Designing a minibinder against an archaeal C-glycoside deglycosidase beta subunit domain-containing protein

The target is a C-glycoside deglycosidase beta subunit domain-containing protein from Archaea.

Target sequence: MVKVPSFLLKKLYVKGSLKNTEDGFSFQIKNVLADATINEPMKVFVDGKEIDPANITLTVDSETIAVADVSSAKPFPFKVKMQITISVKGEPLSPGPHKIKIITSTKEYGVVTFEVSDKI

Starting binder sequence: SVLDDVEKAKNRALSYIRKKDYRSLKRFLRELTRDARRAGNELLADAYNVLYFFVKNGPEKSPEYFIELFKFAFEQFPKEYRRRVAANQ

Computed backbone of the complex, before any changes:
Amino acid sequence: MVKVPSFLLKKLYVKGSLKNTEDGFSFQIKNVLADATINEPMKVFVDGKEIDPANITLTVDSETIAVADVSSAKPFPFKVKMQITISVKGEPLSPGPHKIKIITSTKEYGVVTFEVSDKI
Amino acid sequence: SVLDDVEKAKNRALSYIRKKDYRSLKRFLRELTRDARRAGNELLADAYNVLYFFVKNGPEKSPEYFIELFKFAFEQFPKEYRRRVAANQ
Repeated sequence: MVKVPSFLLKKLYVKGSLKNTEDGFSFQIKNVLADATINEPMKVFVDGKEIDPANITLTVDSETIAVADVSSAKPFPFKVKMQITISVKGEPLSPGPHKIKIITSTKEYGVVTFEVSDKI
Repeated sequence: SVLDDVEKAKNRALSYIRKKDYRSLKRFLRELTRDARRAGNELLADAYNVLYFFVKNGPEKSPEYFIELFKFAFEQFPKEYRRRVAANQ
């Protein structure tokens, strides 16, 4: 089993990408490490509160999928150089700093977790 | 010191990447992982081990990709190590 240190995982987050949108907010991650296969719905926490997966979508280029649809049977490939917009439907975030925690399962590395701060 | 050893490891790892000598690089990373675990430095051992795994299983075998990845990792190791040492004081 390979344990990926969280301090490396934090660099997947695109610094300054957190922003409010028409129906919620979004942020971005970019794979600057290694190819991975996401095989379960990722979990997203904002300021310690888990976001309902039904309200989370992933967009790569022009293609959008629901986080809840990712599974071992329908995995999401996250290859090096891919940049994903993670969009959350819900209340817009207040101005100032917010903590974002991501927990995701990968075929190659198991469960990986990291937390970052960004601001609106 | 630990950080002097990390700097030496960085230079040697980058040399293997520039030569595209990934066999020696992987062997070196396994040695670094083992030595760090024996010394009780699990943070450093985990970092070296994941770099080994990135080289072993990376579909992108470009020296430029590995140089960037390793420079990034070796920049972050001392920062995290110092943070943890400070937190234990």

Every structure and binding effect here is computed, and none has been measured in a laboratory.

The first candidate is Asn49→Val + Val50→Tyr, which pushes predicted binding sharply downward. In the starting binder, Val50 on helix 3 nestles against the target's Val2, Val4 and Pro5, while Asn49 only grazes target Val2. After the changes, the binder cannot be placed on the target with confidence. A rigid tyrosine ring may be too bulky here, though either change could be responsible. The starting sequence remains the working design.

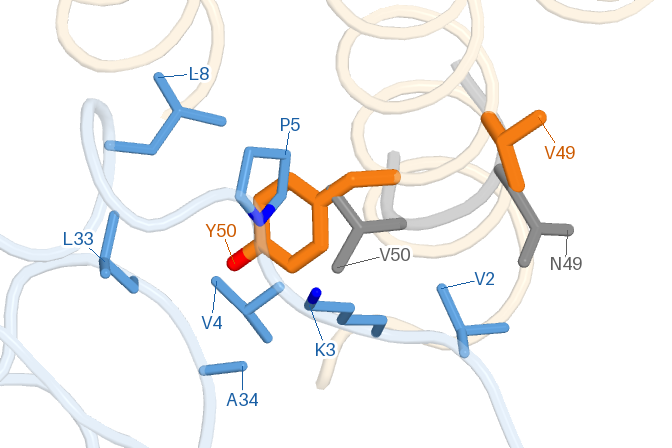
Asn49→Val + Val50→Tyr, with old side chains in gray, new ones in orange, and target residues including Val2, Val4 and Pro5 in blue. These views use one predicted model apiece and draw its polar contacts as dashes; a bond that most other predictions lack is treated as absent in the text.

With Asn57→Leu, predicted binding goes up. The asparagine, on helix 3, has no lasting contact with the target, whereas leucine rests against target Tyr109, whose ring plausibly favors a nonpolar neighbor. Binder Phe53 loses touch with that ring, and the gains elsewhere include a salt bridge from binder Lys61 to target Asp35. Leu57 joins the working design.

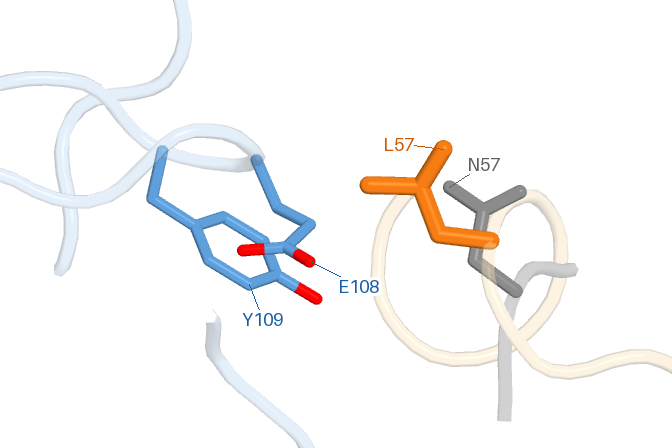
Asn57→Leu beside target Glu108 and Tyr109.

The Gly58→Gln + Gln76→Asp candidate is predicted to be a far better binder than the working design. In the binder's loop, Gly58 has no steady partner, but glutamine lies against target Ala34 and hydrogen bonds to the backbone of target Asp35. On helix 4, Gln76 touches the target's Phe7, Leu8 and Lys11, while aspartate keeps only the lysine and forms a salt bridge with it. Binder Glu75 also pairs with that lysine, and binder Glu60 comes near the like-charged target Asp35. The new polar contacts might help, but the two changes cannot be credited separately. Both are kept.

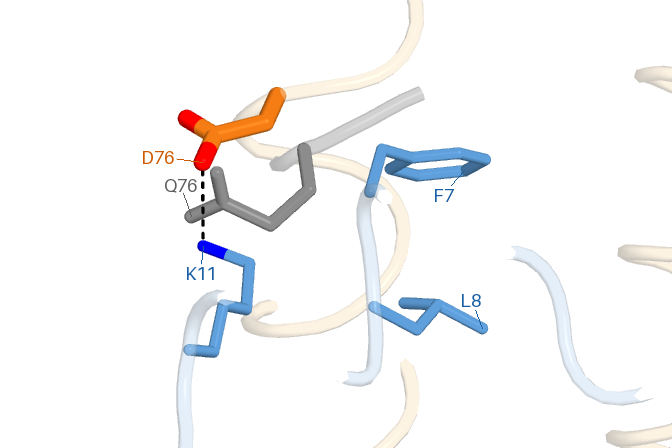
Gln76→Asp beside target Phe7, Leu8 and Lys11.

In this binder, Ala47→Phe + Ala73→Val boosts predicted binding. Ala47 on helix 3 touches only target Phe7, and phenylalanine reaches target Leu8 too. Ala73 on helix 4 merely brushes those two, whereas valine settles against Leu8. Together, the larger side chains probably fill space around this hydrophobic patch, outweighing the loss of binder Glu75's salt bridge and binder Phe54's contact with target Leu33. Both changes carry forward.

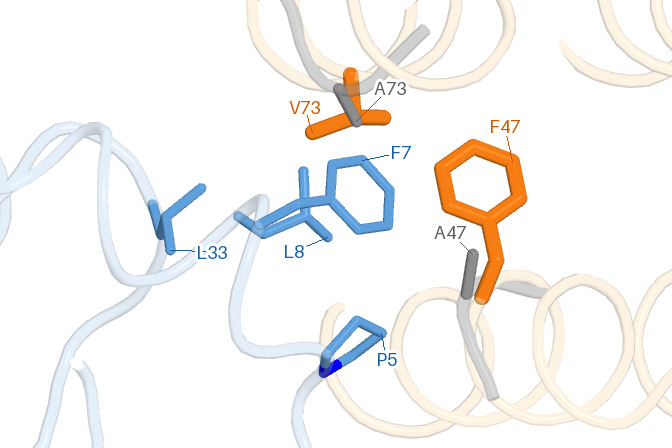
Ala47→Phe + Ala73→Val with target Pro5, Phe7, Leu8 and Leu33.

Gln58→Ala + Asp76→Ala moves predicted binding basically nowhere. Ala58 loses the glutamine's contacts, and Ala76 trades the salt bridge for contact with target Phe7. Those polar interactions therefore look dispensable by now. The earlier gain might instead reflect removing a flexible glycine or removing Gln76, but the contacts do not settle it. The working design keeps Gln58 and Asp76.

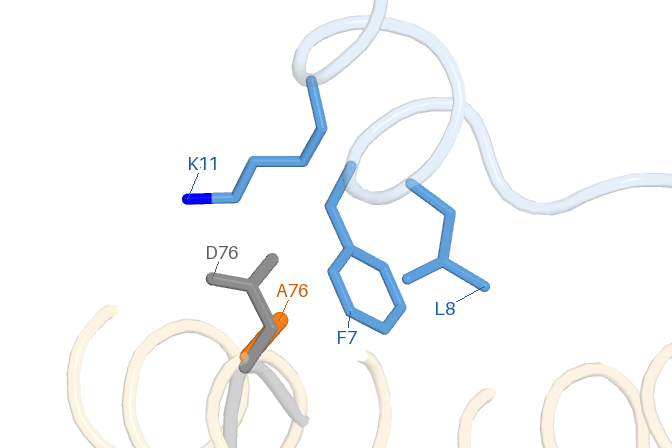
Asp76→Ala near target Phe7, Leu8 and Lys11.

With Phe54→Ile + Lys61→Ser, computed binding stays put. Isoleucine touches the target's Ala34 and Tyr109 just as phenylalanine does, suggesting that a ring is unnecessary. Serine gives up the salt bridge to target Asp35, but binder Glu60 also leaves that aspartate's vicinity, which may compensate. Neither change is adopted.

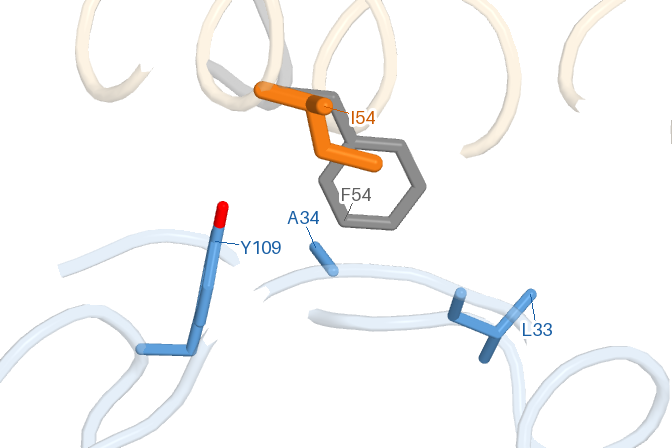
Phe54→Ile with target Leu33, Ala34 and Tyr109.

The Phe54→Val + Asp76→Glu candidate is modelled as about as good a binder as the working design, which stands. Even the smaller valine reaches target Ala34 and Tyr109. Glutamate preserves the salt bridge to target Lys11 and, being longer than aspartate, also touches target Phe7.

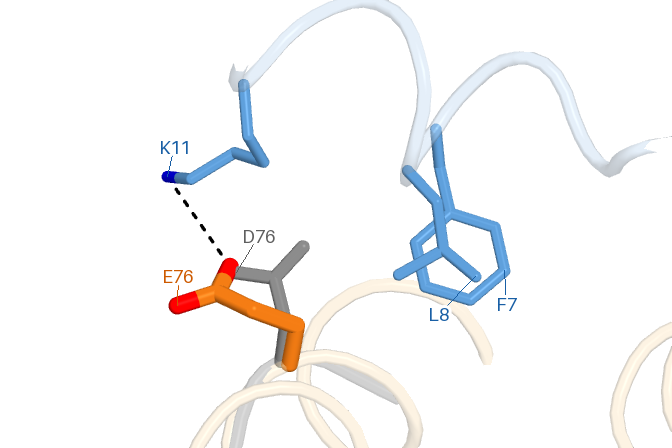
Asp76→Glu beside target Phe7, Leu8 and Lys11.

Lys61→Arg + Phe72→Ser does not appreciably alter predicted binding. Arginine maintains the charge pairing with target Asp35 and adds contact with target Val80. Binder Phe72 lies against the target's Lys11 and Val32, while serine hydrogen bonds to the lysine instead. Gains and losses may cancel, or both may be small. The candidate is set aside.

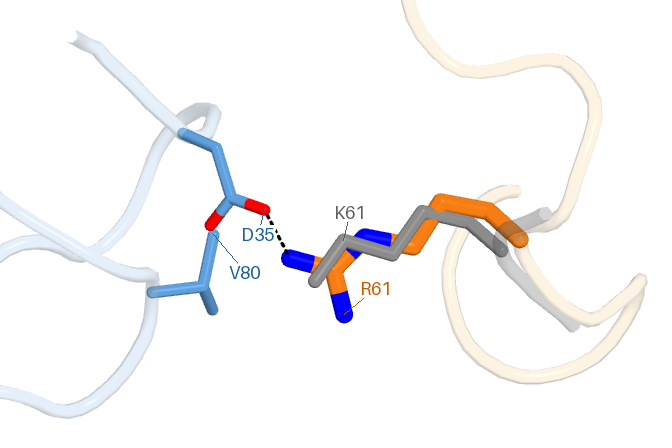
Lys61→Arg with target Asp35 and Val80.

Glu60→Leu pushes expected binding neither up nor down. It removes a negative charge in the binder's loop close to target Asp35, but leucine finds no stable contact. Any repulsion was presumably weak, perhaps screened by water. Glu60 stays.

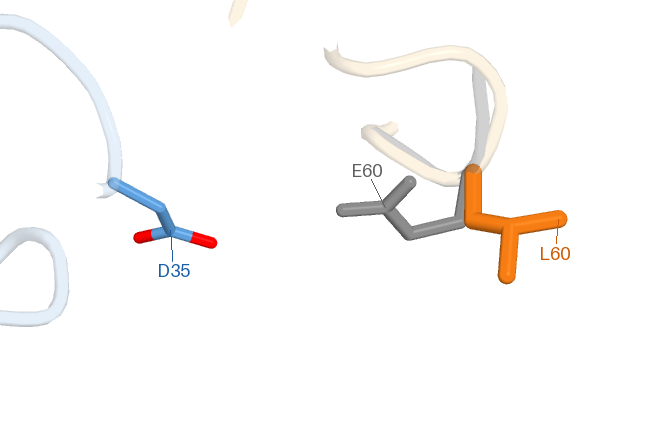
Glu60→Leu and target Asp35.

What happens with Asp46→Leu is that predicted binding holds level. Both side chains lean on target Lys3 from helix 3. The aspartate has no salt bridge there in the working design, which may explain why its charge is not missed. The change is dropped.

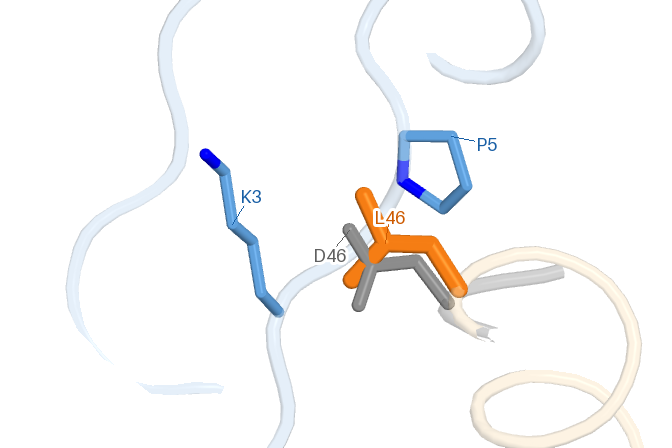
Asp46→Leu near target Lys3 and Pro5.

The Phe53→Trp + Phe72→Ala candidate is expected to bind about as well as the working design. Tryptophan touches target Val2 as phenylalanine does, gaining no new partner. Ala72 loses target Val32 and only skims target Lys11, again suggesting that the ring at binder position 72 contributes little. Neither change carries forward.

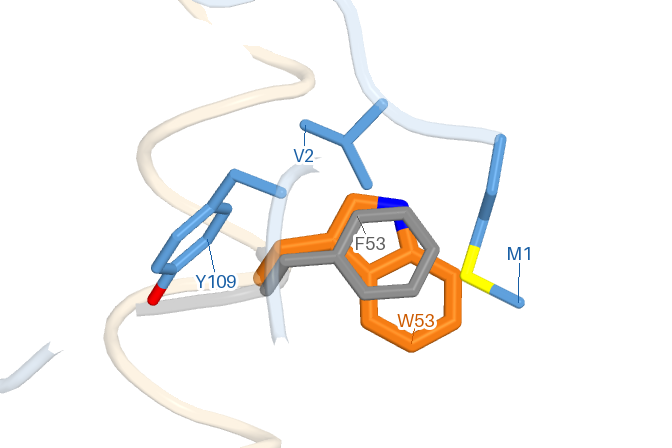
Phe53→Trp with target Met1, Val2 and Tyr109.

In this binder, Val73→Leu + Asp76→Ala leaves modelled binding much as it was. Leucine takes over valine's contact with target Leu8. Alanine forfeits the salt bridge to target Lys11, and binder Phe47 loses contact with target Phe7, with no evident net cost. The working design is unchanged.

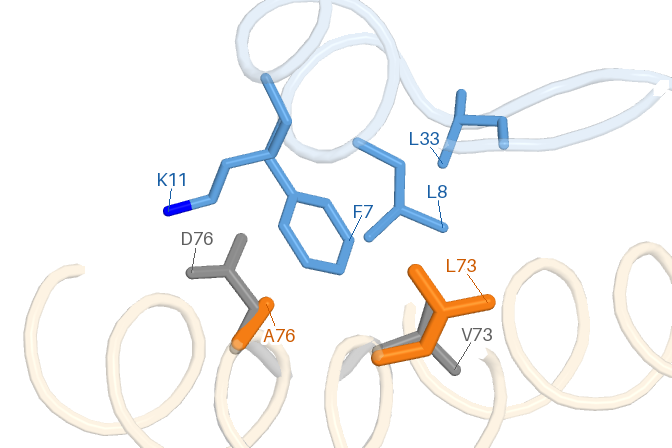
Val73→Leu + Asp76→Ala with target Phe7, Leu8, Lys11 and Leu33.

Phe72→Tyr + Asp76→Glu does basically nothing to predicted binding. Both changes are conservative: the ring still lies against target Lys11 and Val32, and the acid still pairs with that lysine. They are not retained.

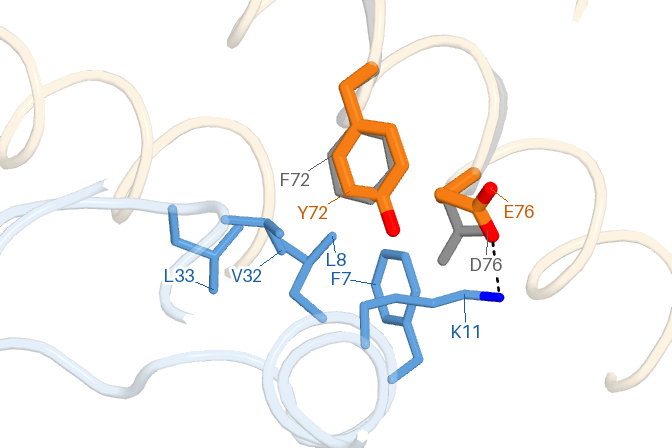
Phe72→Tyr + Asp76→Glu near target Phe7, Leu8, Lys11 and Val32.

With Val50→Met + Phe54→Met, computed binding stays about the same. Met50 keeps valine's contacts with target Val4 and Pro5 and extends to target Leu8, while Met54 preserves those with target Ala34 and Tyr109. Binder Phe47 loses its contact with target Phe7. Flexible methionine may fit at position 50 where tyrosine would not, but the pair brings no advantage and is left behind.

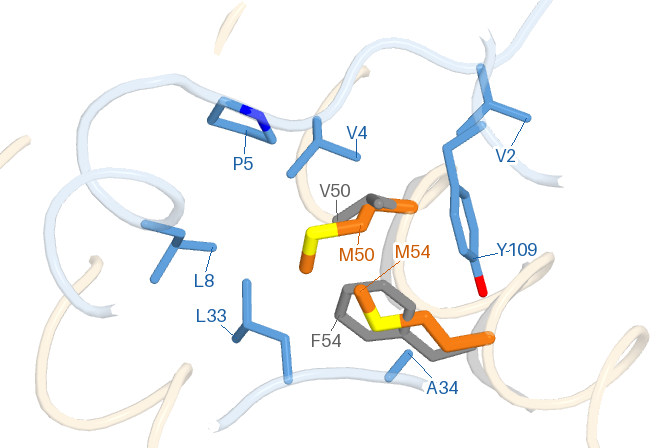
Val50→Met + Phe54→Met among target Val4, Pro5, Leu8, Ala34 and Tyr109.

The Tyr65→Val candidate is predicted to be a far worse binder than the working design. From helix 4, Tyr65 hydrogen bonds to the backbone of target Leu33 and rests against target Val80. Valine, short and without a hydroxyl, does neither, and a new salt bridge between binder Asp46 and target Lys3 does not make up the loss. The tyrosine probably anchors this side of the interface, although the roles of its ring and hydroxyl cannot be separated. Tyr65 stays.

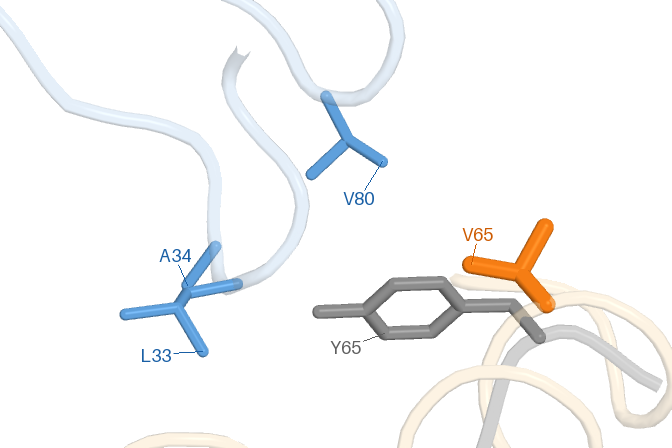
Tyr65→Val with target Leu33, Ala34 and Val80.

Asp76→Tyr makes little difference to predicted binding and is not kept. Tyrosine lies against the target's Phe7 and Lys11 without aspartate's salt bridge. As a lone change, it is the clearest sign that binder position 76 does not need a negative charge.

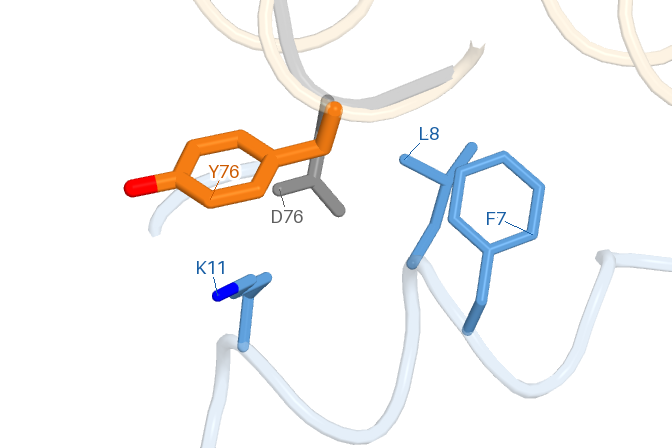
Asp76→Tyr beside target Phe7, Leu8 and Lys11.

The best design overall carries Ala47→Phe + Asn57→Leu + Gly58→Gln + Ala73→Val + Gln76→Asp. It is predicted to bind far better than the start, with a confidently modelled interface.

Final binder sequence: SVLDDVEKAKNRALSYIRKKDYRSLKRFLRELTRDARRAGNELLADFYNVLYFFVKLQPEKSPEYFIELFKFVFEDFPKEYRRRVAANQ

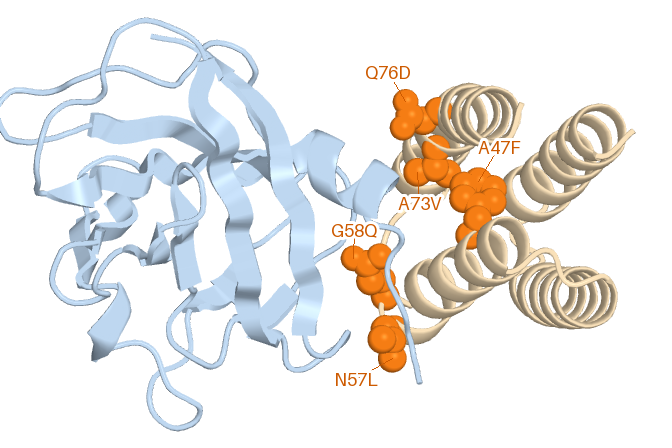
The final complex, with the target in pale blue, the binder in pale orange, and side chains that differ from the start as orange spheres.

For this target, the predictions favor broad nonpolar coverage and a well-placed tyrosine. They favor keeping binder Tyr65 against target Leu33 and Val80, putting Leu57 against target Tyr109, and using Phe47 with Val73 around target Phe7 and Leu8. Binder Leu43, Phe77 and Glu80 also meet that phenylalanine, though their importance is untested. Binder position 50 accepts valine or methionine over target Val4 and Pro5, and position 54 accepts several hydrophobic side chains between target Ala34 and Tyr109.

Gln58 with Asp76 is strongly favored over the original glycine and glutamine, yet alanines at both positions do about as well. Binder positions 46, 53, 60, 61 and 72 also tolerate the replacements tried, and no individual salt bridge appears essential. What the predictions argue against is shortening Tyr65 to valine, or combining a bulky Tyr50 with Val49.